# Side-chain changes in a minibinder against MopA

The target was the molybdenum-pterin-binding protein MopA from Pseudomonadota: MNKQLKIRITHGPNTAIGPGKADLLEAIIQQGSISKAAQAMNMSYRRAWELVNVMNEAFKSPLVSTSHGGSHGGGAQLTDLGNTVLQHYRNLETKVRQTAHEELNNIYKQLR

The starting binder had 69 residues: EIKIEIFLEDEEDEKEKQRLYERAKRLEKEGKMTKEQAERARDAIFDYYSGDHSTFNPKEYLEKFLGNQ

Predicted complex (target, then binder):
Amino acid sequence: MNKQLKIRITHGPNTAIGPGKADLLEAIIQQGSISKAAQAMNMSYRRAWELVNVMNEAFKSPLVSTSHGGSHGGGAQLTDLGNTVLQHYRNLETKVRQTAHEELNNIYKQLR
Amino acid sequence: EIKIEIFLEDEEDEKEKQRLYERAKRLEKEGKMTKEQAERARDAIFDYYSGDHSTFNPKEYLEKFLGNQ
């Protein structure tokens, strides 16, 4: 199958979490800073911060927190809520794909 | 108010995303885009293909630079 199910959850004016924002959260875990996460994802530091701010405003409390740093800024990590949201989002992706795969494949075969 | 969208992403969209990243890299190296313009292009590619369904078309943006010296 050459198509992949993606899930976007919107609350208010912006997407609260979706494929790109979830990938950014994982990049922050792996890289330990927003600057390095942005580089890994081919986006500007400014854009990465904008996405973090959108997520931190969309949920009951922030998903990402930053540590006070030295001359080149501090680190970043997920909060407990951030880890919880990311884990549920990835579990949701997995369950939807597993459940939907066969039925979607059978429908796709009937498309022109 | 919560909205949930489930949508399909085509493998060709991922290939096109990768082609656009390479085009931006090449244009910057050739001096046809400034560093800031290339950065804007990469942000636009990300926004368009990776989540928030941006209406800013990164392909059209990059095409503006194909003839630059």

In the starting model, the binder's first strand paired with a target strand through backbone hydrogen bonds to target Gln4, Lys6, Arg8 and Thr10. Its second helix and the following loop covered a neighbouring surface that included target Gly20, Lys21, Met41 to Ser44, Arg47 and Leu51.

All structures and binding effects described here were computed, not measured. Each design was made from, and compared with, the best one so far, called the baseline.

## p.Glu1Asp and p.Tyr21Pro

Together, p.Glu1Asp and p.Tyr21Pro left predicted binding essentially unchanged. Binder Asp1 lacked the backbone hydrogen bond that Glu1 had made to target His11, and binder Asp10 lost its salt bridge to target Lys3. Proline usually strains a helix, yet Pro21, in the binder's first helix, still rested against target Asn42. Neither change was kept.

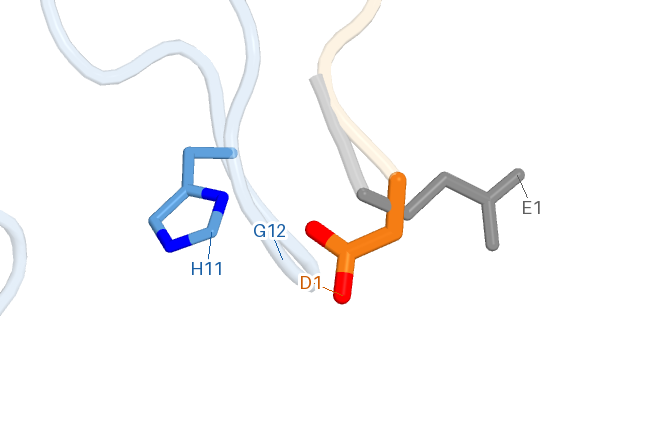
The p.Glu1Asp change beside target His11 and Gly12, with the old side chain in gray, the new one in orange and target residues in blue. Each close-up shows one of several predicted models, with close polar atoms joined by dashes; the description keeps to bonds found in a majority of the models.

## p.Ser50Met

Checked in silico, p.Ser50Met looked like a wash. This binder loop residue kept its backbone hydrogen bond with target Gly20, while methionine added contact with target Pro19 and Gly20. The extra nonpolar surface brought no evident benefit, and serine stayed.

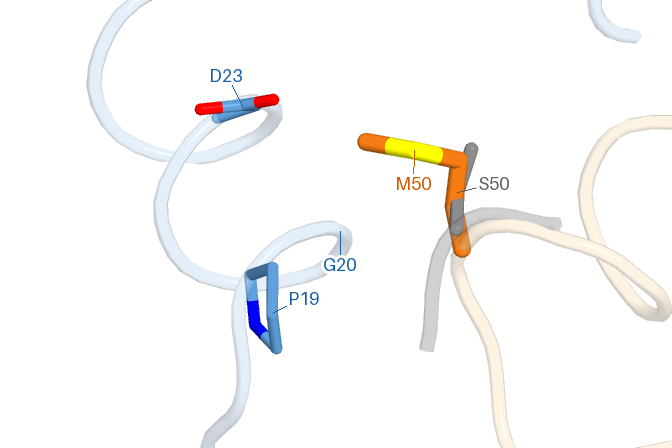
The p.Ser50Met change with target Pro19, Gly20 and Asp23.

## p.Glu1Lys and p.Tyr21Asn

Introducing p.Glu1Lys and p.Tyr21Asn gave steady binding in the prediction. Binder Lys1 lost the hydrogen bond to target His11 and only grazed that region, while binder Asn21 hydrogen-bonded to target Asn42 where tyrosine had leaned on it. Neither the terminal charge nor the ring seemed essential, and the baseline stood.

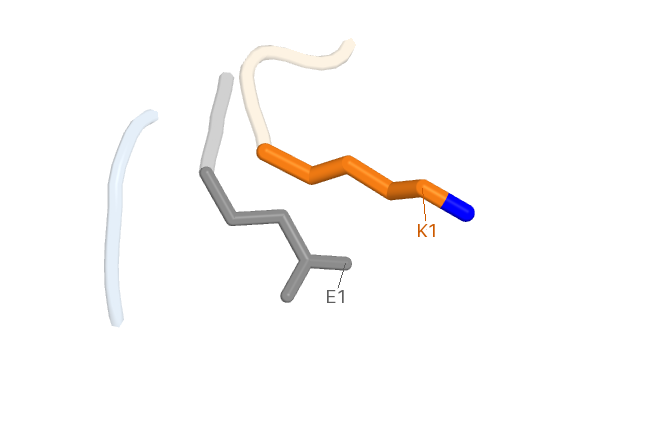
The p.Glu1Lys change, with no target residue near enough to be drawn.

## p.Glu9Tyr

The p.Glu9Tyr variant, set against the baseline, was predicted to be a stronger binder. On the binder strand, Tyr9 retained the backbone pairing with target Gln4 and still lay against target Lys6, but gave up the salt bridge to that lysine. Packing also fell away between binder Glu5 and target Arg8, and between binder Leu8 and target Tyr108.

Those losses do not explain a gain, although a tyrosine ring may suit the long hydrocarbon stem and charged tip of a lysine. The change was carried forward.

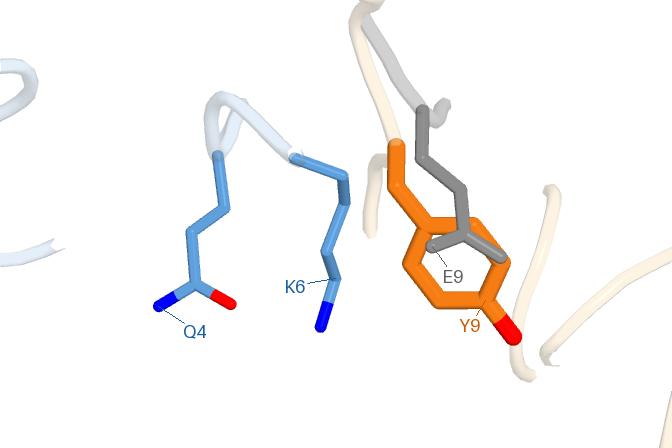
The p.Glu9Tyr change with target Gln4 and Lys6.

## p.Phe46Val and p.Asp52Tyr

The combination of p.Phe46Val and p.Asp52Tyr amounted to a large downgrade in modelled binding. From the binder's second helix, Phe46 had reached a nonpolar patch of target Gly20, Met41, Met43 and Leu51, which the short valine scarcely met. In the binder loop, Tyr52 traded the salt bridge to target Lys21 and contact with target Thr15 for a hydrogen bond to the target Gly20 backbone and packing against target Gly20, Lys21 and Leu51.

Loss of the phenylalanine was a plausible cause, but its effect could not be separated from that of the lost charge. Both changes were dropped.

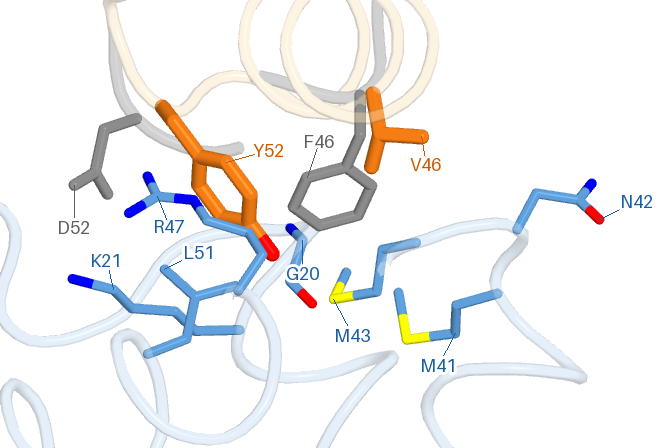
The p.Phe46Val and p.Asp52Tyr changes among target Gly20, Lys21, Met41, Met43 and Leu51.

## p.Lys3Ala and p.Tyr9Phe

Pairing p.Lys3Ala with p.Tyr9Phe weakened predicted binding. Binder Ala3 still paired with the backbone of target Thr10, and binder Phe9 met target Gln4 and Lys6 as tyrosine had, so the contacts offered no explanation. The tyrosine hydroxyl, the lysine side chain or both may have mattered. The baseline was retained.

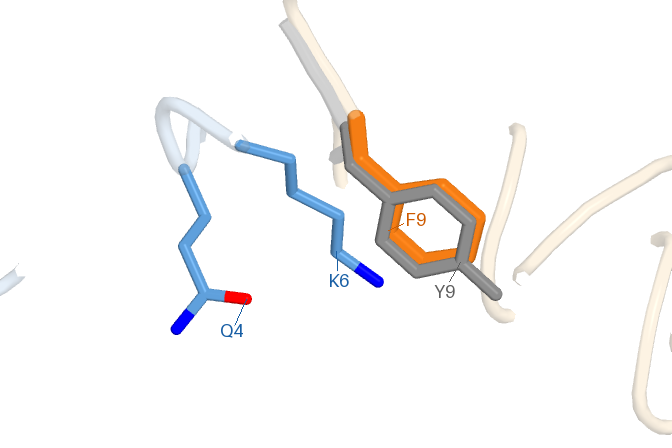
The p.Tyr9Phe change beside target Gln4 and Lys6.

## p.Tyr9Leu

In silico, p.Tyr9Leu looked like a major downgrade. Binder Leu9 preserved both the backbone bond to target Gln4 and the contact with target Lys6, leaving no missing interaction to blame. Perhaps a branched aliphatic group was a poor substitute for a flat ring with a polar tip. Tyrosine remained.

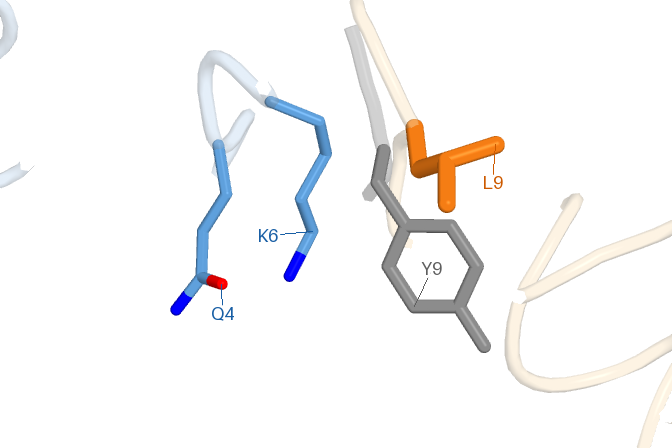
The p.Tyr9Leu change next to target Gln4 and Lys6.

## p.Glu39Gln

With p.Glu39Gln introduced, computed binding held steady. Either side chain, projecting from the binder's second helix, sat against target Ser44. Glutamine has nearly the shape of glutamate without the charge, so this contact probably did not depend on charge. The change was not adopted.

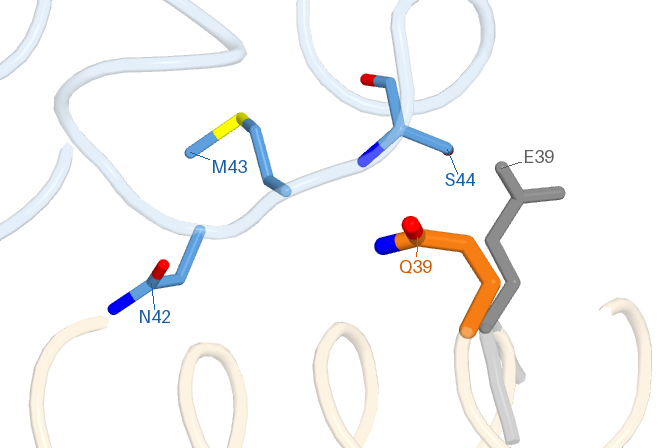
The p.Glu39Gln change with target Asn42, Met43 and Ser44.

## p.Ile2Asn

Set against the baseline, the p.Ile2Asn variant was modelled as an equivalent binder. Near the start of the binder strand, packing against target His11 gave way to hydrogen bonds with that histidine and the target Gly12 backbone. Binder Leu8 also regained contact with target Tyr108. Polar and nonpolar contacts apparently served about equally here, and isoleucine stayed.

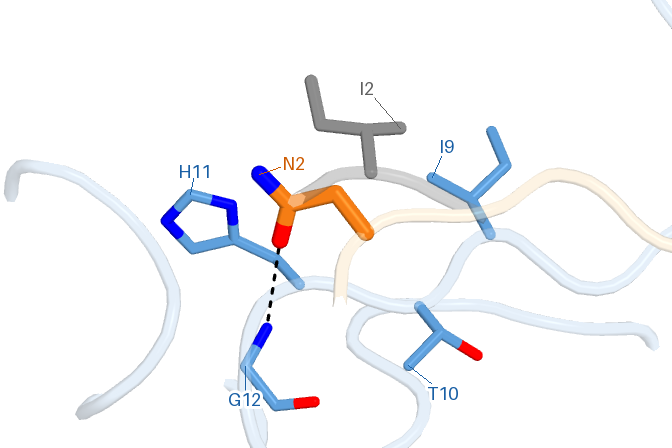
The p.Ile2Asn change alongside target Ile9, Thr10, His11 and Gly12.

## p.Phe7Asn and p.Asp52Ser

Taken together, p.Phe7Asn and p.Asp52Ser were a severe downgrade to predicted binding. On the binder strand, Phe7 had lain against target Lys6 and Arg8. Asparagine kept the backbone pairing and hydrogen-bonded to the arginine, but lost that packing. Binder Ser52 made little contact and no salt bridge to target Lys21.

Nearby, binder Leu8 exchanged target Leu5 for target Tyr108, and binder Tyr9 gained packing against target Gln4. Removing either the ring or the acid could have caused the drop, and neither change was kept.

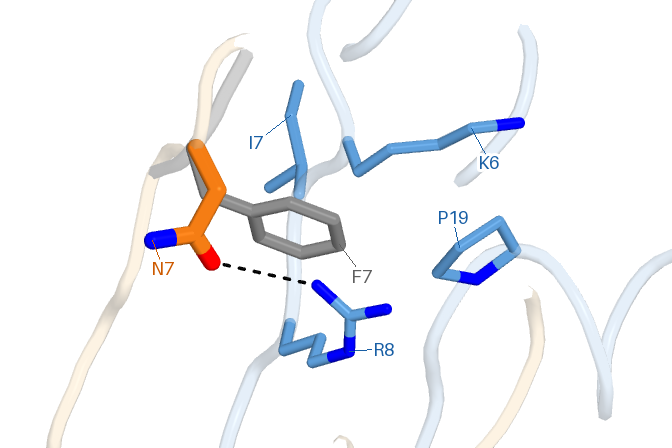
The p.Phe7Asn change with target Lys6, Ile7, Arg8 and Pro19.

## p.Glu5Val and p.Glu39Gln

Combining p.Glu5Val with p.Glu39Gln left modelled binding about where it was. Val5, on the binder strand, kept the backbone bond with target Arg8 and added packing against it, while binder Gln39 again met target Ser44. Valine generally suits a strand, which may have helped it fit, but the baseline did not move.

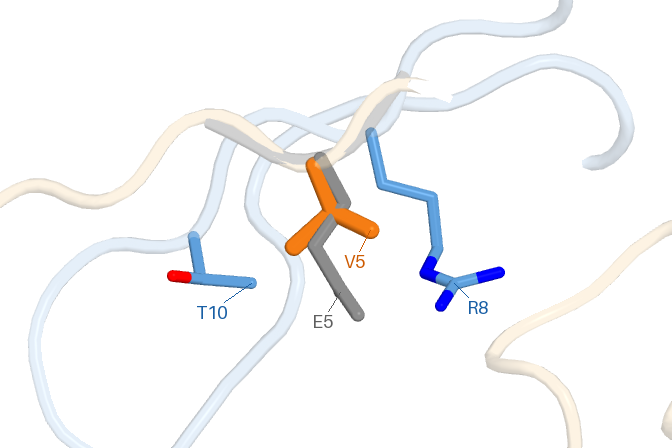
The p.Glu5Val change beside target Arg8 and Thr10.

## p.Ile4Lys

Checked computationally, p.Ile4Lys looked like a steep downgrade. Binder Ile4 had only brushed target Ile7 and Arg8, and lysine merely brushed the latter, while binder Ile2 lost its contact with target His11. Such small differences hardly explained the result. The isoleucine may have supported the binder's own fold, holding the strand in a way that a charged residue could not. It was retained.

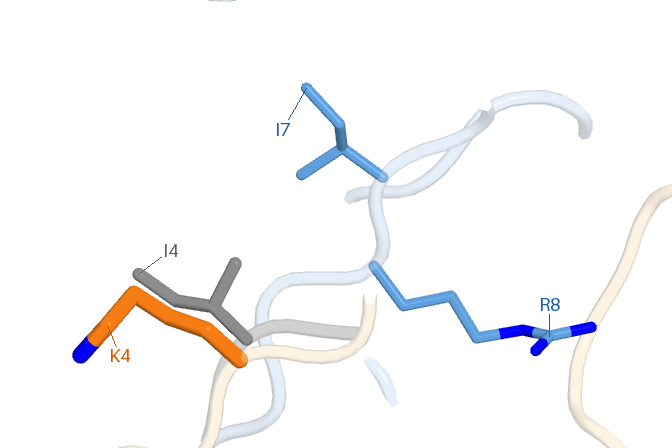
The p.Ile4Lys change near target Ile7 and Arg8.

## p.Glu5Gln and p.Gly51Trp

Introducing p.Glu5Gln and p.Gly51Trp gave much looser binding in the prediction. Binder Gln5 added a hydrogen bond and packing with target Arg8, and Trp51 in the binder loop kept its backbone bond to that arginine. Binder Phe7, however, lost contact with it, while binder Leu8 regained target Tyr108.

Glycine allows backbone angles that tryptophan disfavors, so strain or crowding in the loop was a reasonable suspicion, though neither change was tested alone. Both were discarded.

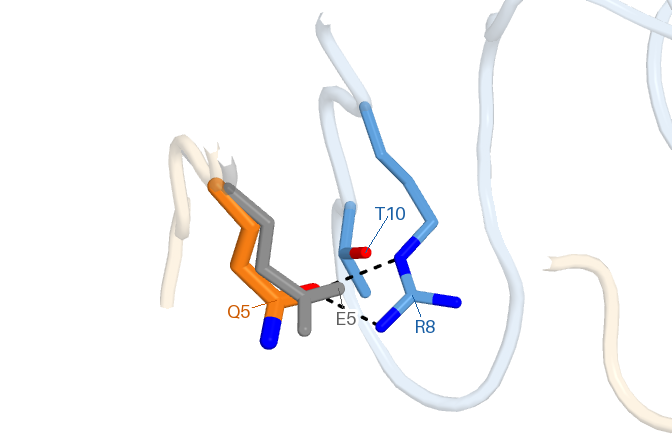
The p.Glu5Gln change with target Arg8 and Thr10.

## p.Glu1Asp

The p.Glu1Asp variant was predicted to bind about as well as the baseline. Here binder Glu1 had only skimmed target Thr10, His11 and Gly12, and Asp1 gained a backbone hydrogen bond to the histidine. That bond had now come and gone with little effect, as one might expect at a mobile chain end. Glutamate stayed.

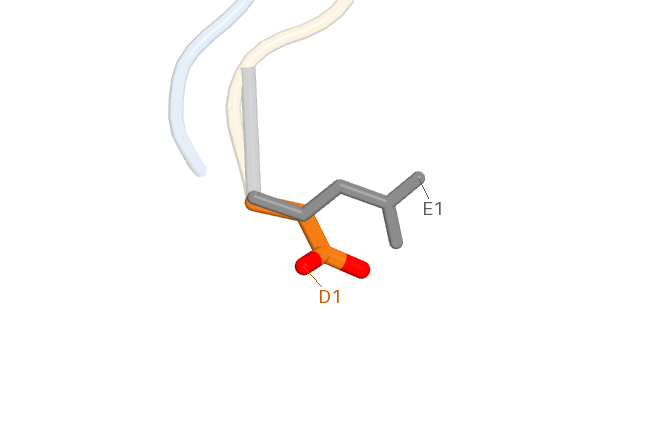
The p.Glu1Asp change, with no target residue close enough to appear.

## p.Asp52His

On its own, p.Asp52His was a downgrade to computed binding. Binder His52 rested against target Lys21 but lacked the aspartate's salt bridge to it and its contact with target Thr15. Histidine is mostly neutral, so this single change suggested that the loop benefited from a negative charge facing the lysine. It was not carried forward.

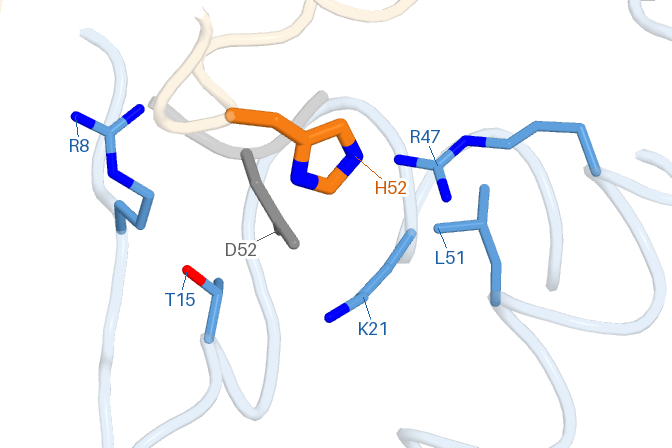
The p.Asp52His change among target Arg8, Thr15, Lys21, Arg47 and Leu51.

## p.Tyr9Ser

The p.Tyr9Ser change weakened predicted binding. Binder Ser9 still contacted target Gln4 and Lys6, and binder Leu8 recovered target Tyr108, so the contacts again gave no clear reason. Serine cost less than leucine had, which argued against size alone. A preference for both a ring and a hydroxyl would fit all the residues tried here. Tyrosine was kept.

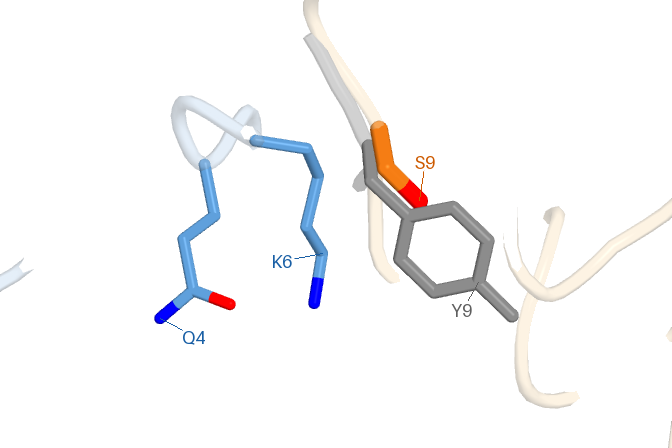
The p.Tyr9Ser change with target Gln4 and Lys6.

## p.Phe7Trp and p.Asp52Glu

Checked in silico, p.Phe7Trp with p.Asp52Glu looked like an upgrade. Binder Trp7 kept the phenylalanine's contacts with target Lys6 and Arg8, and its larger ring also reached target Ile7 and Pro19. Binder Glu52 preserved the salt bridge to target Lys21, lay against target Lys21 and Leu51 instead of Thr15, and made a backbone hydrogen bond to target Arg8. Binder Glu5 regained packing against that arginine, while binder Ile2 lost target His11.

Each change extended a side chain while conserving its chemistry, and either or both could have supplied the gain. Both entered the baseline.

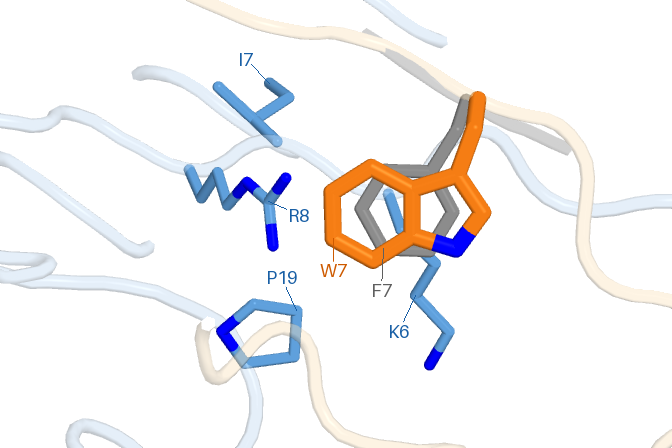
The p.Phe7Trp change with target Lys6, Ile7, Arg8 and Pro19.

## p.Glu5Asp

With p.Glu5Asp introduced, modelled binding stayed level. The shorter binder Asp5 maintained the backbone bond, packing and salt bridge with target Arg8. Further along, target Lys3 lost its contact with binder Leu8 and its salt bridge to binder Asp10, apparently at little cost. The baseline stood.

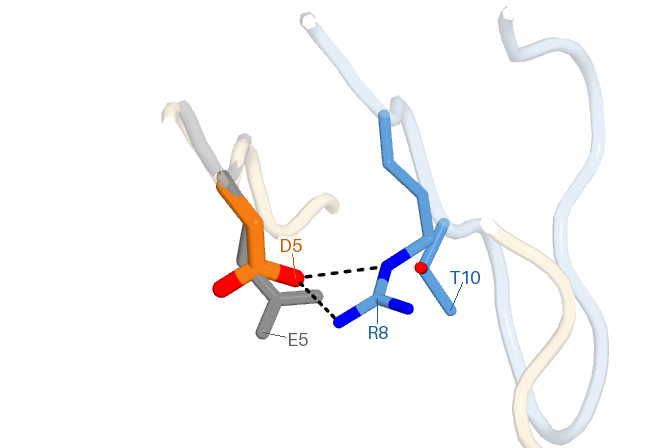
The p.Glu5Asp change beside target Arg8 and Thr10.

## p.Lys3Arg and p.Ile6Met

The variant carrying p.Lys3Arg and p.Ile6Met was computed to be about equivalent to the baseline. Binder Arg3 conserved the positive charge and the backbone pairing with target Thr10. Binder Met6 reached target Val96, whereas isoleucine had lain against target Leu5 and Ile7, possibly an even exchange of nonpolar contacts. Neither change was adopted.

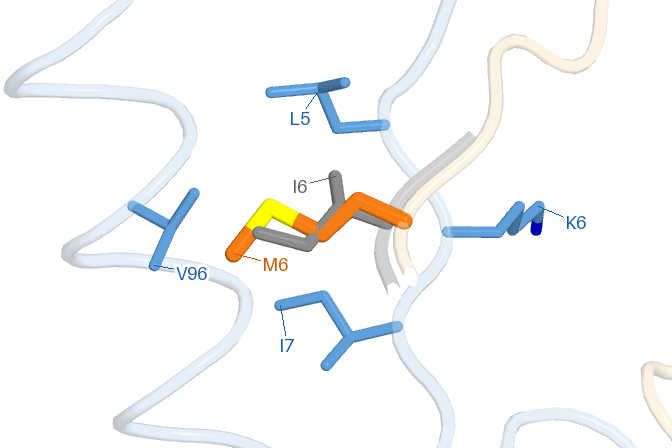
The p.Ile6Met change with target Leu5, Lys6, Ile7 and Val96.

## The resulting binder

The best design carried p.Phe7Trp, p.Glu9Tyr and p.Asp52Glu: EIKIEIWLYDEEDEKEKQRLYERAKRLEKEGKMTKEQAERARDAIFDYYSGEHSTFNPKEYLEKFLGNQ

It was predicted to bind far better than the starting design, and its interface was modelled with confidence.

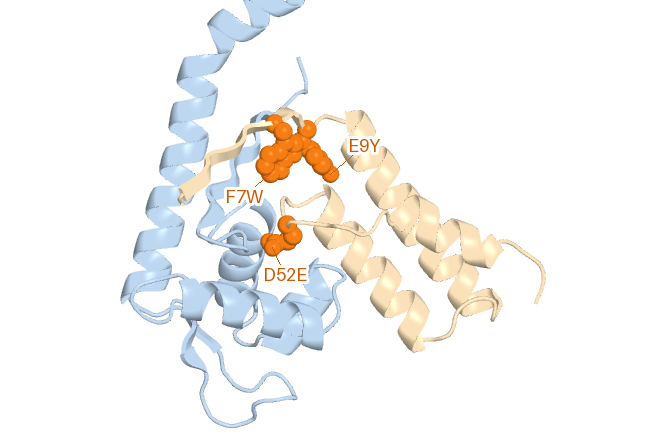
The whole final complex, with the target in pale blue, the binder in pale orange and the side chains that differ from the start as orange spheres.

## What MopA wants from a binder

The predictions favored a binder strand whose positions 3, 5, 7 and 9 paired with the backbone of target Thr10, Arg8, Lys6 and Gln4. Tyrosine did best at binder position 9, even against a salt-bridging glutamate. Position 7 appeared to suit a large aromatic ring, and position 52 an acid facing target Lys21, with tryptophan and glutamate the best pair tried.

The favored design also kept binder Phe46 on the nonpolar patch around target Met41, Met43 and Leu51. Binder Asp43 bonded to target Ser44, binder Asp47 to target Arg47, and binder His53 to target Thr10 and Thr15, though none of these three was varied. Binder positions 1, 2, 6, 21, 39 and 50 tolerated the substitutions tried, and position 5 accepted valine or aspartate.

The predictions argued against leucine or serine at binder position 9, lysine at 4 and histidine at 52. With less certainty, because the changes came in pairs, they also argued against removing the rings at 7 and 46 or putting a bulky residue in place of binder Gly51.